The target is the iron ABC transporter substrate-binding protein from an unclassified Limnothrix.

Target sequence: MGTIHFVNENKDVIAATGSNLRIKAIENGIDIYKLYGKMMNCGGYGQCATCVVEIVEGIENLSDRTDFENRTLRKKPDNYRLACQVLVNGPVSVRTKP

Starting binder sequence: GSEEEIEKVEKELRKEMQYIREKGEGVDEDDKQKFIIETLKENGYDEELGAKSEEEFNNISLEDFLKVAAKNREMFRKFLKDLRKNFDEFLKNQ

A model of the two together, with the target as the first chain:
Amino acid sequence: MGTIHFVNENKDVIAATGSNLRIKAIENGIDIYKLYGKMMNCGGYGQCATCVVEIVEGIENLSDRTDFENRTLRKKPDNYRLACQVLVNGPVSVRTKP
Amino acid sequence: GSEEEIEKVEKELRKEMQYIREKGEGVDEDDKQKFIIETLKENGYDEELGAKSEEEFNNISLEDFLKVAAKNREMFRKFLKDLRKNFDEFLKNQ
């Protein structure tokens, strides 16, 4: 069990170990997509490149970055993740729409 | 009804976003986002949606955008044409 703190929304979400960050955000009404991402999801599924979040604290409590994340986020700081690729294994603080 | 018009707009948008996704494979996602927002502003959606900054645009719901687009189909179709044209031009300059 770990608490996901969404800093912009000032909201805490309880997550079982191994919970998917994107799924937990959506289940709890957290708006994780910029307008661009909302439109791209309208055009199809499977393009998780738009679920970008910043990990403010607790990055050590998350699954490792995937190869897809390393390619997609190559120009971004190491604390940027794709929420659809992240498993939460402990406490974490997350900023949406960085 | 207005729900039917929103569905038509959504289908047209889906088609163009799929084009951008497929043709824009490998293009930086930040560049595509900026491009779309600039095209929205060029077509007057800044005034229609009450958004000026990138942040303000990014907080607009898809539902609200589709409602605005459904109310003025001519404006929306021009936006889609501009989006396709400008994106193709952007790709030529890569």

Every structure and binding effect described here was predicted by computation, and none was measured.

## Mutant 1: position 62

Changing the binder's leucine 62 to valine left predicted binding as it was. In helix 5, leucine had rested against the target's Lys38 and Met39, while the shorter valine touched Lys38 and Cys42. Trading one hydrophobic neighbor for another may have evened out. The starting design remained the template, the best design so far and the basis for the next mutant.

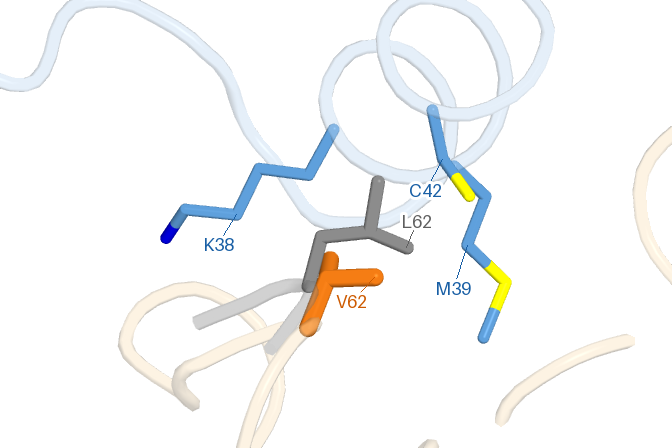
Leucine 62 to valine, with the old side chain in gray, the new one in orange and the target's Lys38, Met39 and Cys42 in blue. Here and below, any dashes link polar atoms that lie close in one sampled model; the text counts only contacts that most of the models share.

## Mutant 2: position 14

With arginine 14 changed to glutamine, the modelled binder held the target about as firmly. This helix 1 arginine had hydrogen-bonded to the backbone of the target's Cys42. Glutamine lost the bond but lay against Cys42 and Gly43, suggesting that the bond was dispensable. The template stayed.

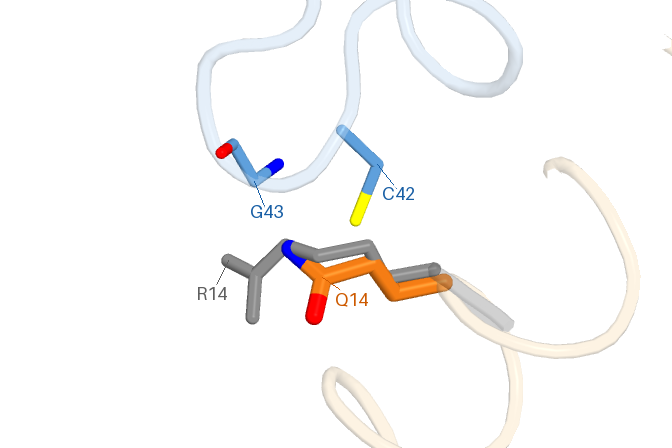
Arginine 14 to glutamine, with the target's Cys42 and Gly43.

## Mutant 3: position 18

For glutamine 18 to threonine, the prediction was little or no change in binding. Neither side chain made steady contact with the target from this spot in helix 1, so there was probably little to gain or lose. The mutation was not kept.

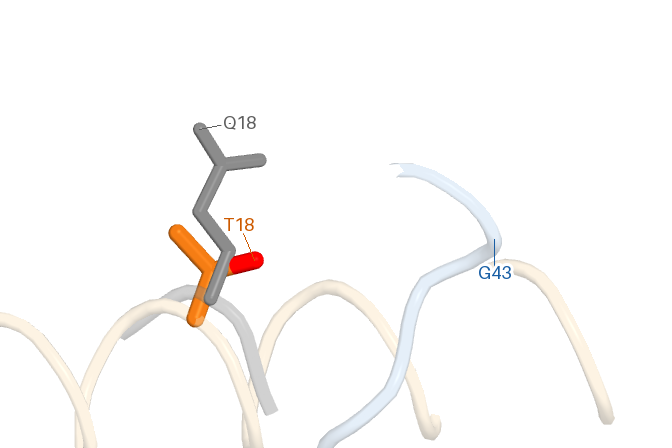
Glutamine 18 to threonine, with the target's Gly43.

## Mutant 4: position 33

The predicted affinity conferred by glutamine 33 to asparagine exceeded that of the template. Glutamine, in helix 2, had simply leaned on the target's Lys34 and Tyr36. Asparagine kept those contacts and added hydrogen bonds to the backbone of Leu35 and Tyr36. Being one methylene shorter, it probably placed its amide at a better distance from that backbone.

Nearby, the binder's Asp28 and Asp30 gained salt bridges to the target's Lys76 and Lys34, respectively, while the binder's Glu29 let go of Tyr36. This mutant became the template.

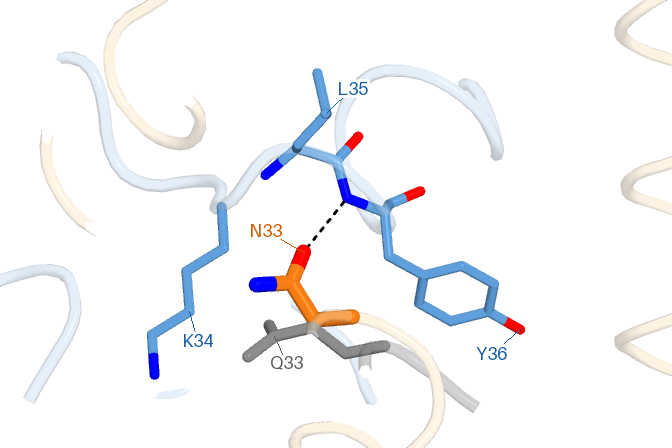
Glutamine 33 to asparagine, with the target's Lys34, Leu35 and Tyr36.

## Mutant 5: positions 29 and 58

The mutant combining glutamate 29 to proline with asparagine 58 to aspartate was predicted to bind about as well as the template. Early in helix 2, proline touched the target's Tyr36 where glutamate had touched Ala49. In helix 4, aspartate reproduced asparagine's contacts with the target's Lys34, Leu35, Lys38 and Lys97. The binder's Arg14 also gained a hydrogen bond to the backbone of the target's Lys38, without evident benefit. Neither mutation was carried forward.

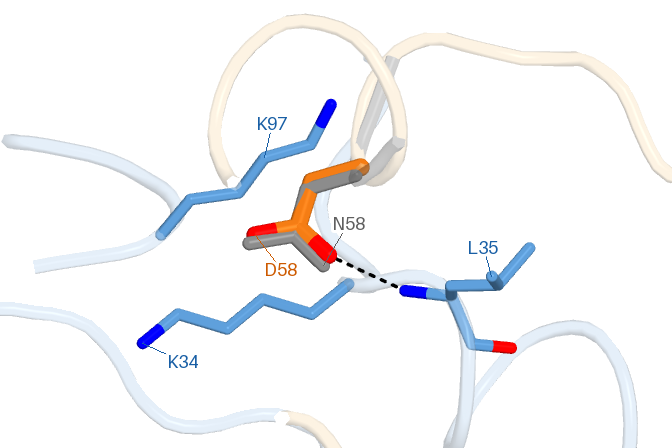
Asparagine 58 to aspartate, with the target's Lys34, Leu35 and Lys97.

## Mutant 6: position 58

On its own, asparagine 58 to aspartate left computed binding essentially unchanged. Both side chains lay against the target's Lys34 and hydrogen-bonded to the Leu35 backbone, while the residue's own backbone bonded to Lys38 and Lys97. The two are nearly identical in shape, which seemed to matter more than charge, even among lysines. The result also implied that Pro29 had contributed little in mutant 5. The template stood.

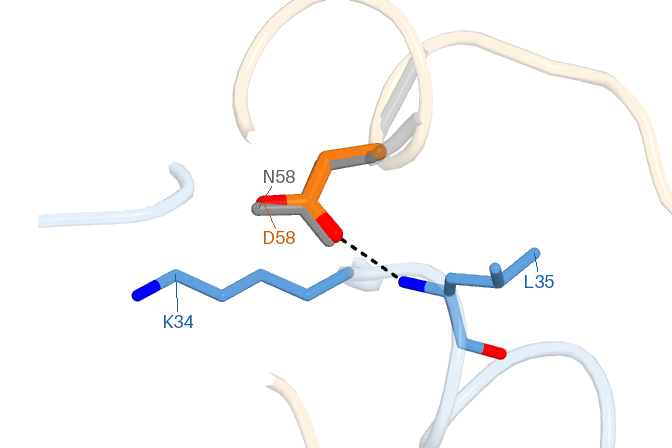
Asparagine 58 to aspartate, with the target's Lys34 and Leu35.

## Mutant 7: positions 17 and 58

With methionine 17 to isoleucine and asparagine 58 to isoleucine, the binder was predicted to hold the target far less firmly. In helix 1, Met17 had spanned the target's Tyr36, Met39 and Met40, but isoleucine no longer reached Tyr36. Ile58 could bond to the target's Leu35 only through its backbone, and the bonds to Lys38 and Lys97 disappeared. The binder's Ile60 and Leu62 also lost contacts. Lost reach at 17 and lost polarity at 58 were both plausible causes, and the pair was discarded.

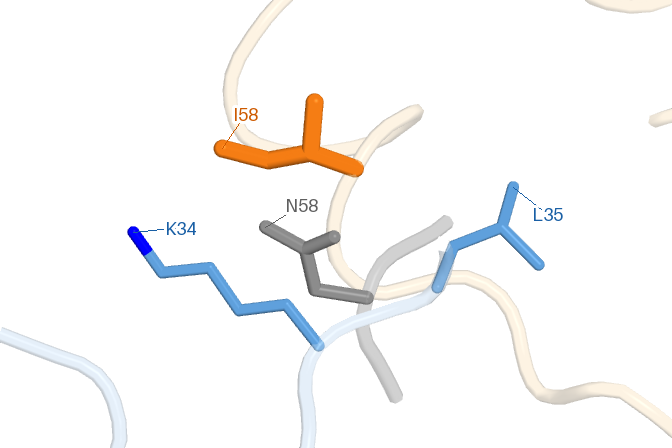
Asparagine 58 to isoleucine, with the target's Lys34 and Leu35.

## Mutant 8: positions 20 and 62

For isoleucine 20 to leucine together with leucine 62 to valine, the prediction was worse binding. Position 20, in helix 1, touched the target's Tyr36 with either side chain, and Val62 added Lys38 and Cys42 to the existing Met39 contact. The contacts did not explain the loss. Valine's earlier neutrality cast suspicion on Leu20, but that test had used a different template. Neither mutation was kept.

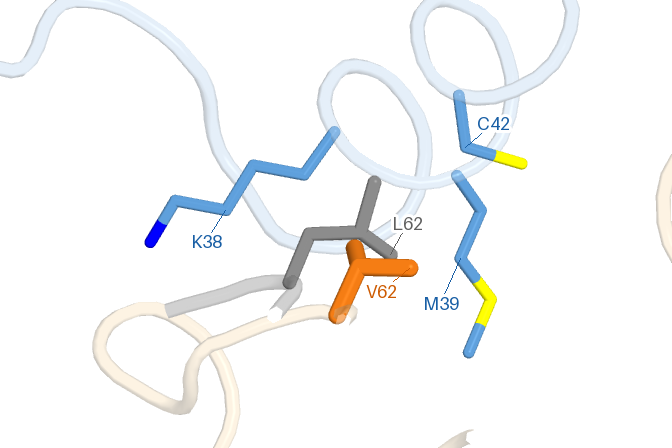
Leucine 62 to valine, with the target's Lys38, Met39 and Cys42.

## Mutant 9: position 36

The computed affinity with isoleucine 36 changed to methionine roughly equalled the template's. From helix 2, both side chains nestled against the target's Tyr36 and Met39, so a flexible hydrophobic chain apparently served as well as a branched one. The binder's Lys32 lost its hydrogen bond to the target's Tyr36 at no evident cost. The template was retained.

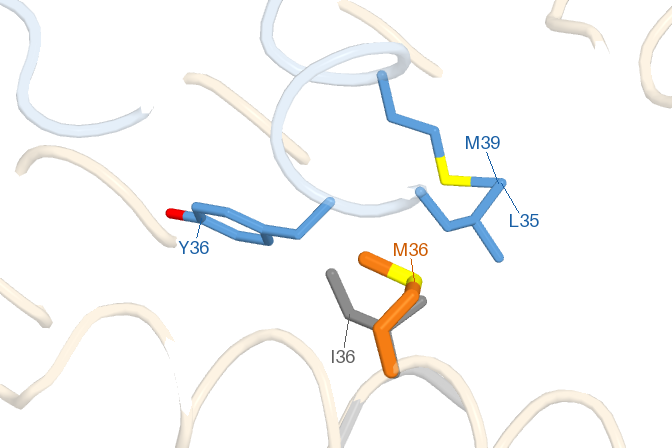
Isoleucine 36 to methionine, with the target's Leu35, Tyr36 and Met39.

## Mutant 10: position 36

The mutant with isoleucine 36 changed to tyrosine was predicted to bind more weakly than the template. The new ring touched the target's Leu35 and Tyr36 but gave up Met39. Farther away, the binder's Asn58 and Asn59 lost their hydrogen bonds to the target's Lys97. Since methionine had been tolerated, the bulky, rigid ring probably fitted poorly and shifted neighboring parts of the interface. Isoleucine stayed.

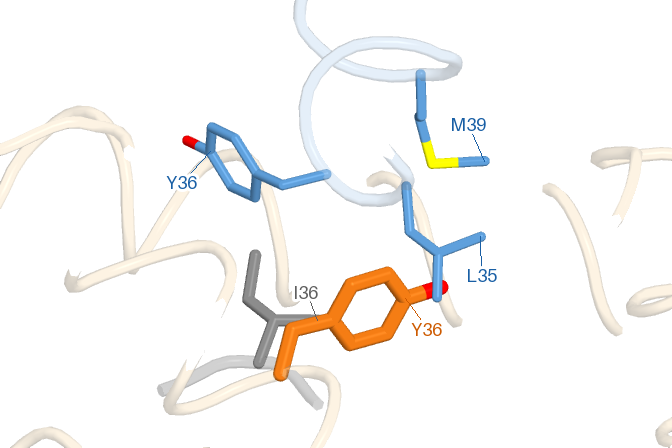
Isoleucine 36 to tyrosine, with the target's Leu35, Tyr36 and Met39.

## Mutant 11: positions 29 and 32

Combining glutamate 29 to proline with lysine 32 to isoleucine strengthened predicted binding. Pro29 kept glutamate's contact with the target's Ala49 and added Tyr36. A turn along helix 2, Ile32 rested on the same tyrosine, giving up lysine's hydrogen bond to it. The binder's Arg14 gained a bond to the backbone of the target's Lys38.

Replacing charged side chains with nonpolar ones probably suited the aromatic ring, and proline is often comfortable at the start of a helix. Because Pro29 had not helped in mutant 5, the gain likely needed Ile32, alone or in partnership, though Ile32 was never tested singly. This mutant became the template.

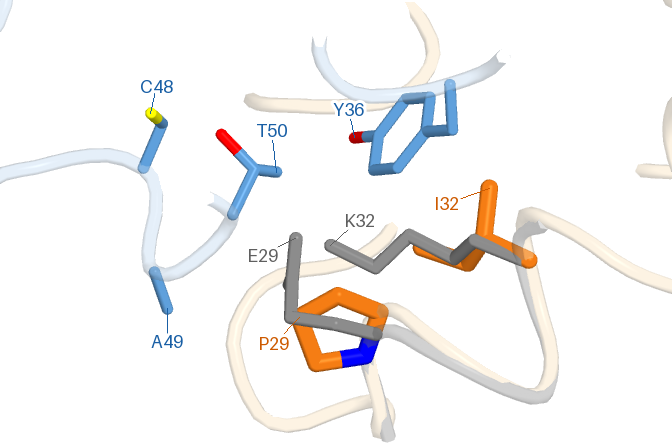
Glutamate 29 to proline and lysine 32 to isoleucine, with the target's Tyr36, Cys48, Ala49 and Thr50.

## Mutant 12: positions 18 and 62

With glutamine 18 to arginine and leucine 62 to methionine, the modelled binder held the target less firmly. Unlike glutamine, Arg18 reached the target's Tyr45 and hydrogen-bonded to it. Met62 kept Lys38 and Met39 and added Cys42. However, the binder's Arg14 lost its hydrogen bonds to the backbone of the target's Lys38 and Met39, and Pro29 left the target's Ala49. These losses may have outweighed the new contacts. The template was unchanged.

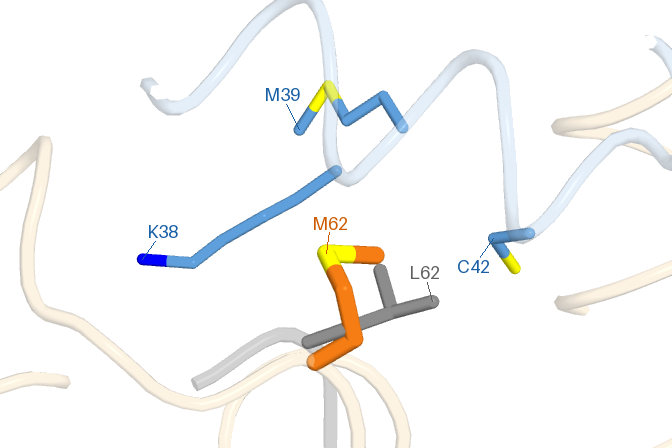
Leucine 62 to methionine, with the target's Lys38, Met39 and Cys42.

## Mutant 13: positions 21 and 62

For arginine 21 to histidine with leucine 62 to methionine, the prediction was much worse binding. His21, in helix 1, touched the target's Met40 as arginine had, and Met62 kept leucine's partners. The binder's Arg14 and Pro29 suffered the same losses as in mutant 12, hinting at the shared methionine, although the contacts did not explain the larger drop. Both mutations were set aside.

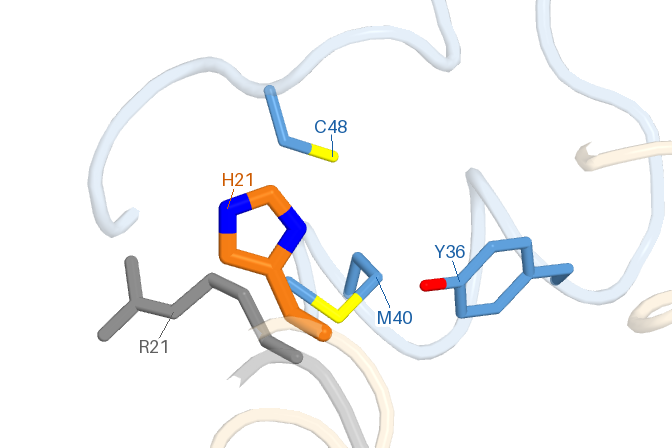
Arginine 21 to histidine, with the target's Tyr36, Met40 and Cys48.

## Mutant 14: position 62

The predicted affinity conferred by leucine 62 to methionine alone trailed that of the template. Methionine extended leucine's Lys38 and Met39 contacts to the target's Cys42. Meanwhile the binder's Arg14 abandoned the target's Asn41 and the backbone of Lys38 and Met39, bonding to the Cys42 backbone instead. The longer side chain may have nudged Arg14 out of place, which would also help explain the two preceding mutants. Leucine was retained.

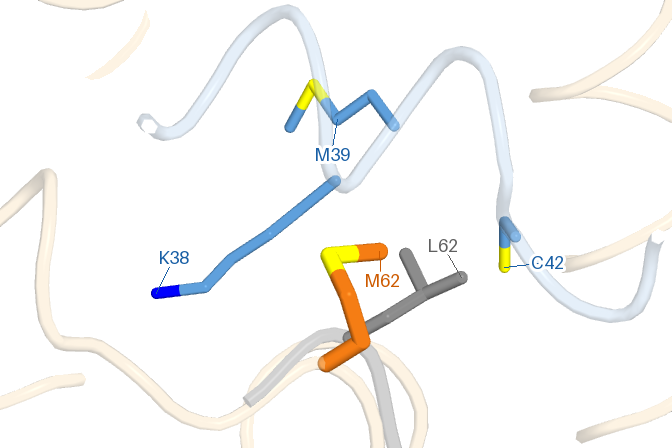
Leucine 62 to methionine, with the target's Lys38, Met39 and Cys42.

## Mutant 15: positions 18 and 21

The mutant carrying glutamine 18 to arginine and arginine 21 to histidine was computed to bind more weakly than the template. Arg18 made no steady target contact this time, and His21 preserved arginine's contact with the target's Met40. Nothing in the contacts accounted for the decline, and the pair was not adopted.

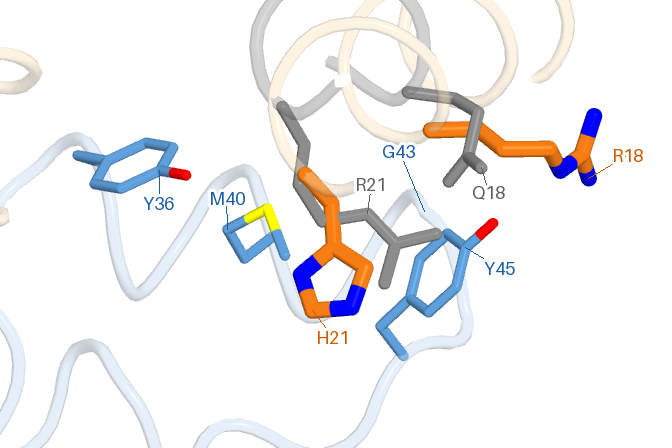
Arginine 21 to histidine and glutamine 18 to arginine, with the target's Tyr36, Met40, Gly43 and Tyr45.

## Mutant 16: position 21

By itself, arginine 21 to histidine left predicted binding about where it was. Histidine stayed against the target's Met40 and also touched Cys48, so arginine's length and charge seemed unnecessary. The loss in mutant 15 therefore likely came from Arg18 or from the combination, and His21 alone could not account for mutant 13. The template kept its arginine.

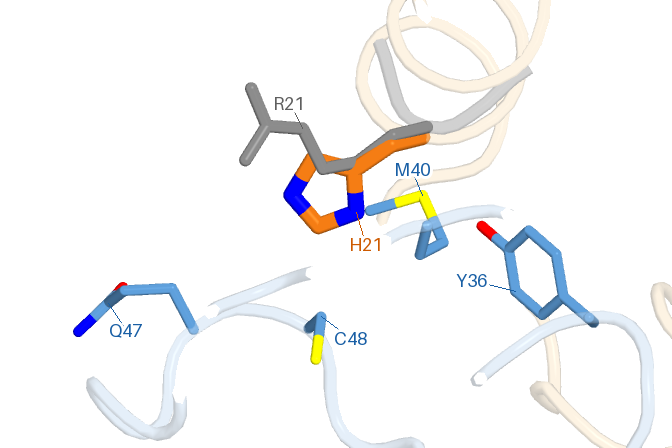
Arginine 21 to histidine, with the target's Tyr36, Met40, Gln47 and Cys48.

## Mutant 17: position 13

With leucine 13 changed to glutamate, the binder was expected to hold the target less firmly. Both residues touched the target's Met39 from helix 1, but a carboxylate is costly to bury against a nonpolar side chain. The binder's neighboring Arg14 also lost its hold on the target's Lys38, Met39 and Asn41. Either effect could have contributed, and leucine stayed.

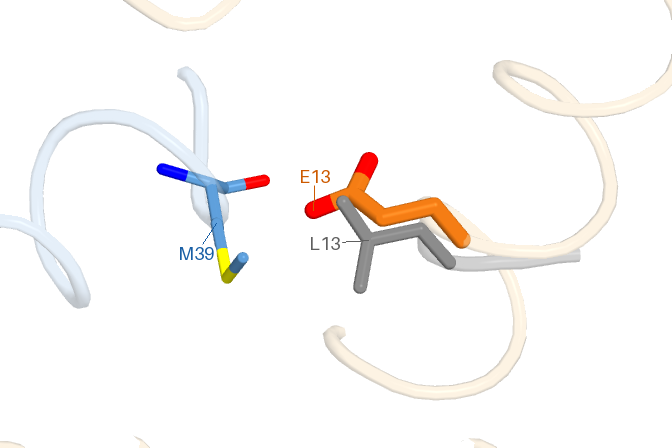
Leucine 13 to glutamate, with the target's Met39.

## Mutant 18: positions 9 and 62

For valine 9 to alanine plus leucine 62 to methionine, the prediction was poorer binding. Position 9, in helix 1, had no steady target contact before or after. Met62 again added the target's Cys42, and the binder's Arg14 again left Lys38, Met39 and Asn41, this time for Gly43. Methionine alone had produced a similar decline, so alanine needed no blame and offered no rescue. Neither was kept.

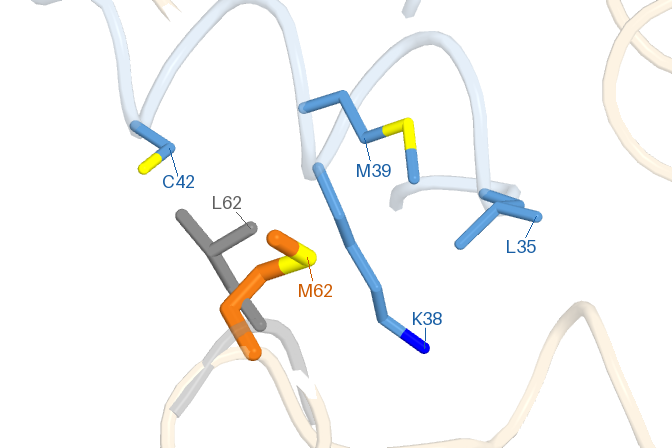
Leucine 62 to methionine, with the target's Leu35, Lys38, Met39 and Cys42.

## Mutant 19: position 58

The predicted affinity with asparagine 58 changed to glutamine fell far below the template's. Glutamine still touched the target's Lys34 and bonded to Leu35 and Lys38, but the backbone bond to Lys97 was gone. The binder's Phe57 slipped off the target's Leu35, and Arg14 lost its bonds to the target's backbone. Since aspartate had been tolerated, the extra methylene was the likely problem, perhaps forcing the binder to shift to accommodate it. The mutation was rejected.

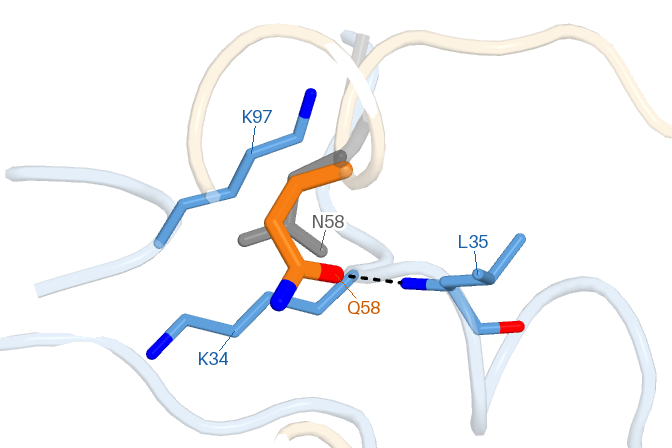
Asparagine 58 to glutamine, with the target's Lys34, Leu35 and Lys97.

## The best design and what the target favors

Mutant 11 was the best overall, with a confidently modelled interface and far better predicted binding than the start. It carried glutamate 29 to proline, lysine 32 to isoleucine and glutamine 33 to asparagine, all in helix 2.

Final binder sequence: GSEEEIEKVEKELRKEMQYIREKGEGVDPDDINKFIIETLKENGYDEELGAKSEEEFNNISLEDFLKVAAKNREMFRKFLKDLRKNFDEFLKNQ

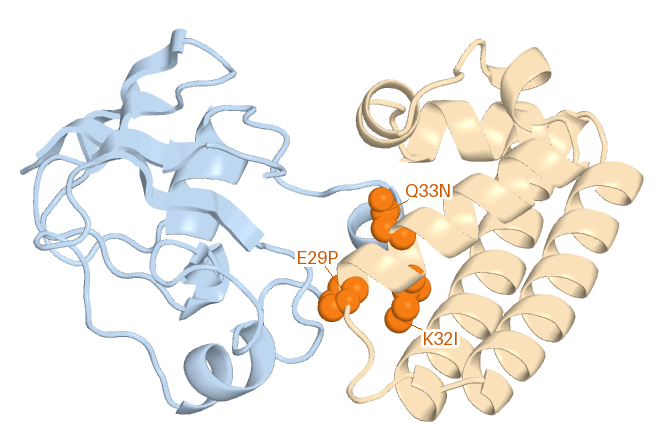
The final complex, with the target in pale blue, the binder in pale orange and the side chains that differ from the start as orange spheres.

The predictions favored a nonpolar cover over the target's helical stretch from Leu35 to Met40. The binder's Ile20, Pro29 and Ile32 met Tyr36, its Leu13, Leu62 and Phe65 met Met39, and its Met17 and Ile36 bridged the two. Position 36 accepted isoleucine or methionine, and position 21, beside the target's Met40, accepted arginine or histidine.

They also favored short polar side chains facing the target's backbone: asparagine at binder position 33, and asparagine or aspartate at 58. Around this core, the binder's Asp28 and Asp30 formed salt bridges to the target's lysines, while Asn59 and the Ile60 backbone bonded to Lys97 and Lys38, respectively. Loss of the bonds from the binder's Arg14 to the Lys38 and Met39 backbone repeatedly accompanied weaker predicted binding, although glutamine had been tolerated at 14 in the starting design.

The predictions argued against glutamate at binder position 13, tyrosine at 36, glutamine at 58 and methionine at 62. Isoleucines at 17 and 58, leucine at 20 and arginine at 18 were suspect, but appeared only in double mutants. Overall, the models favored side chains of fitting length and polarity, and a new contact was no guarantee of improvement.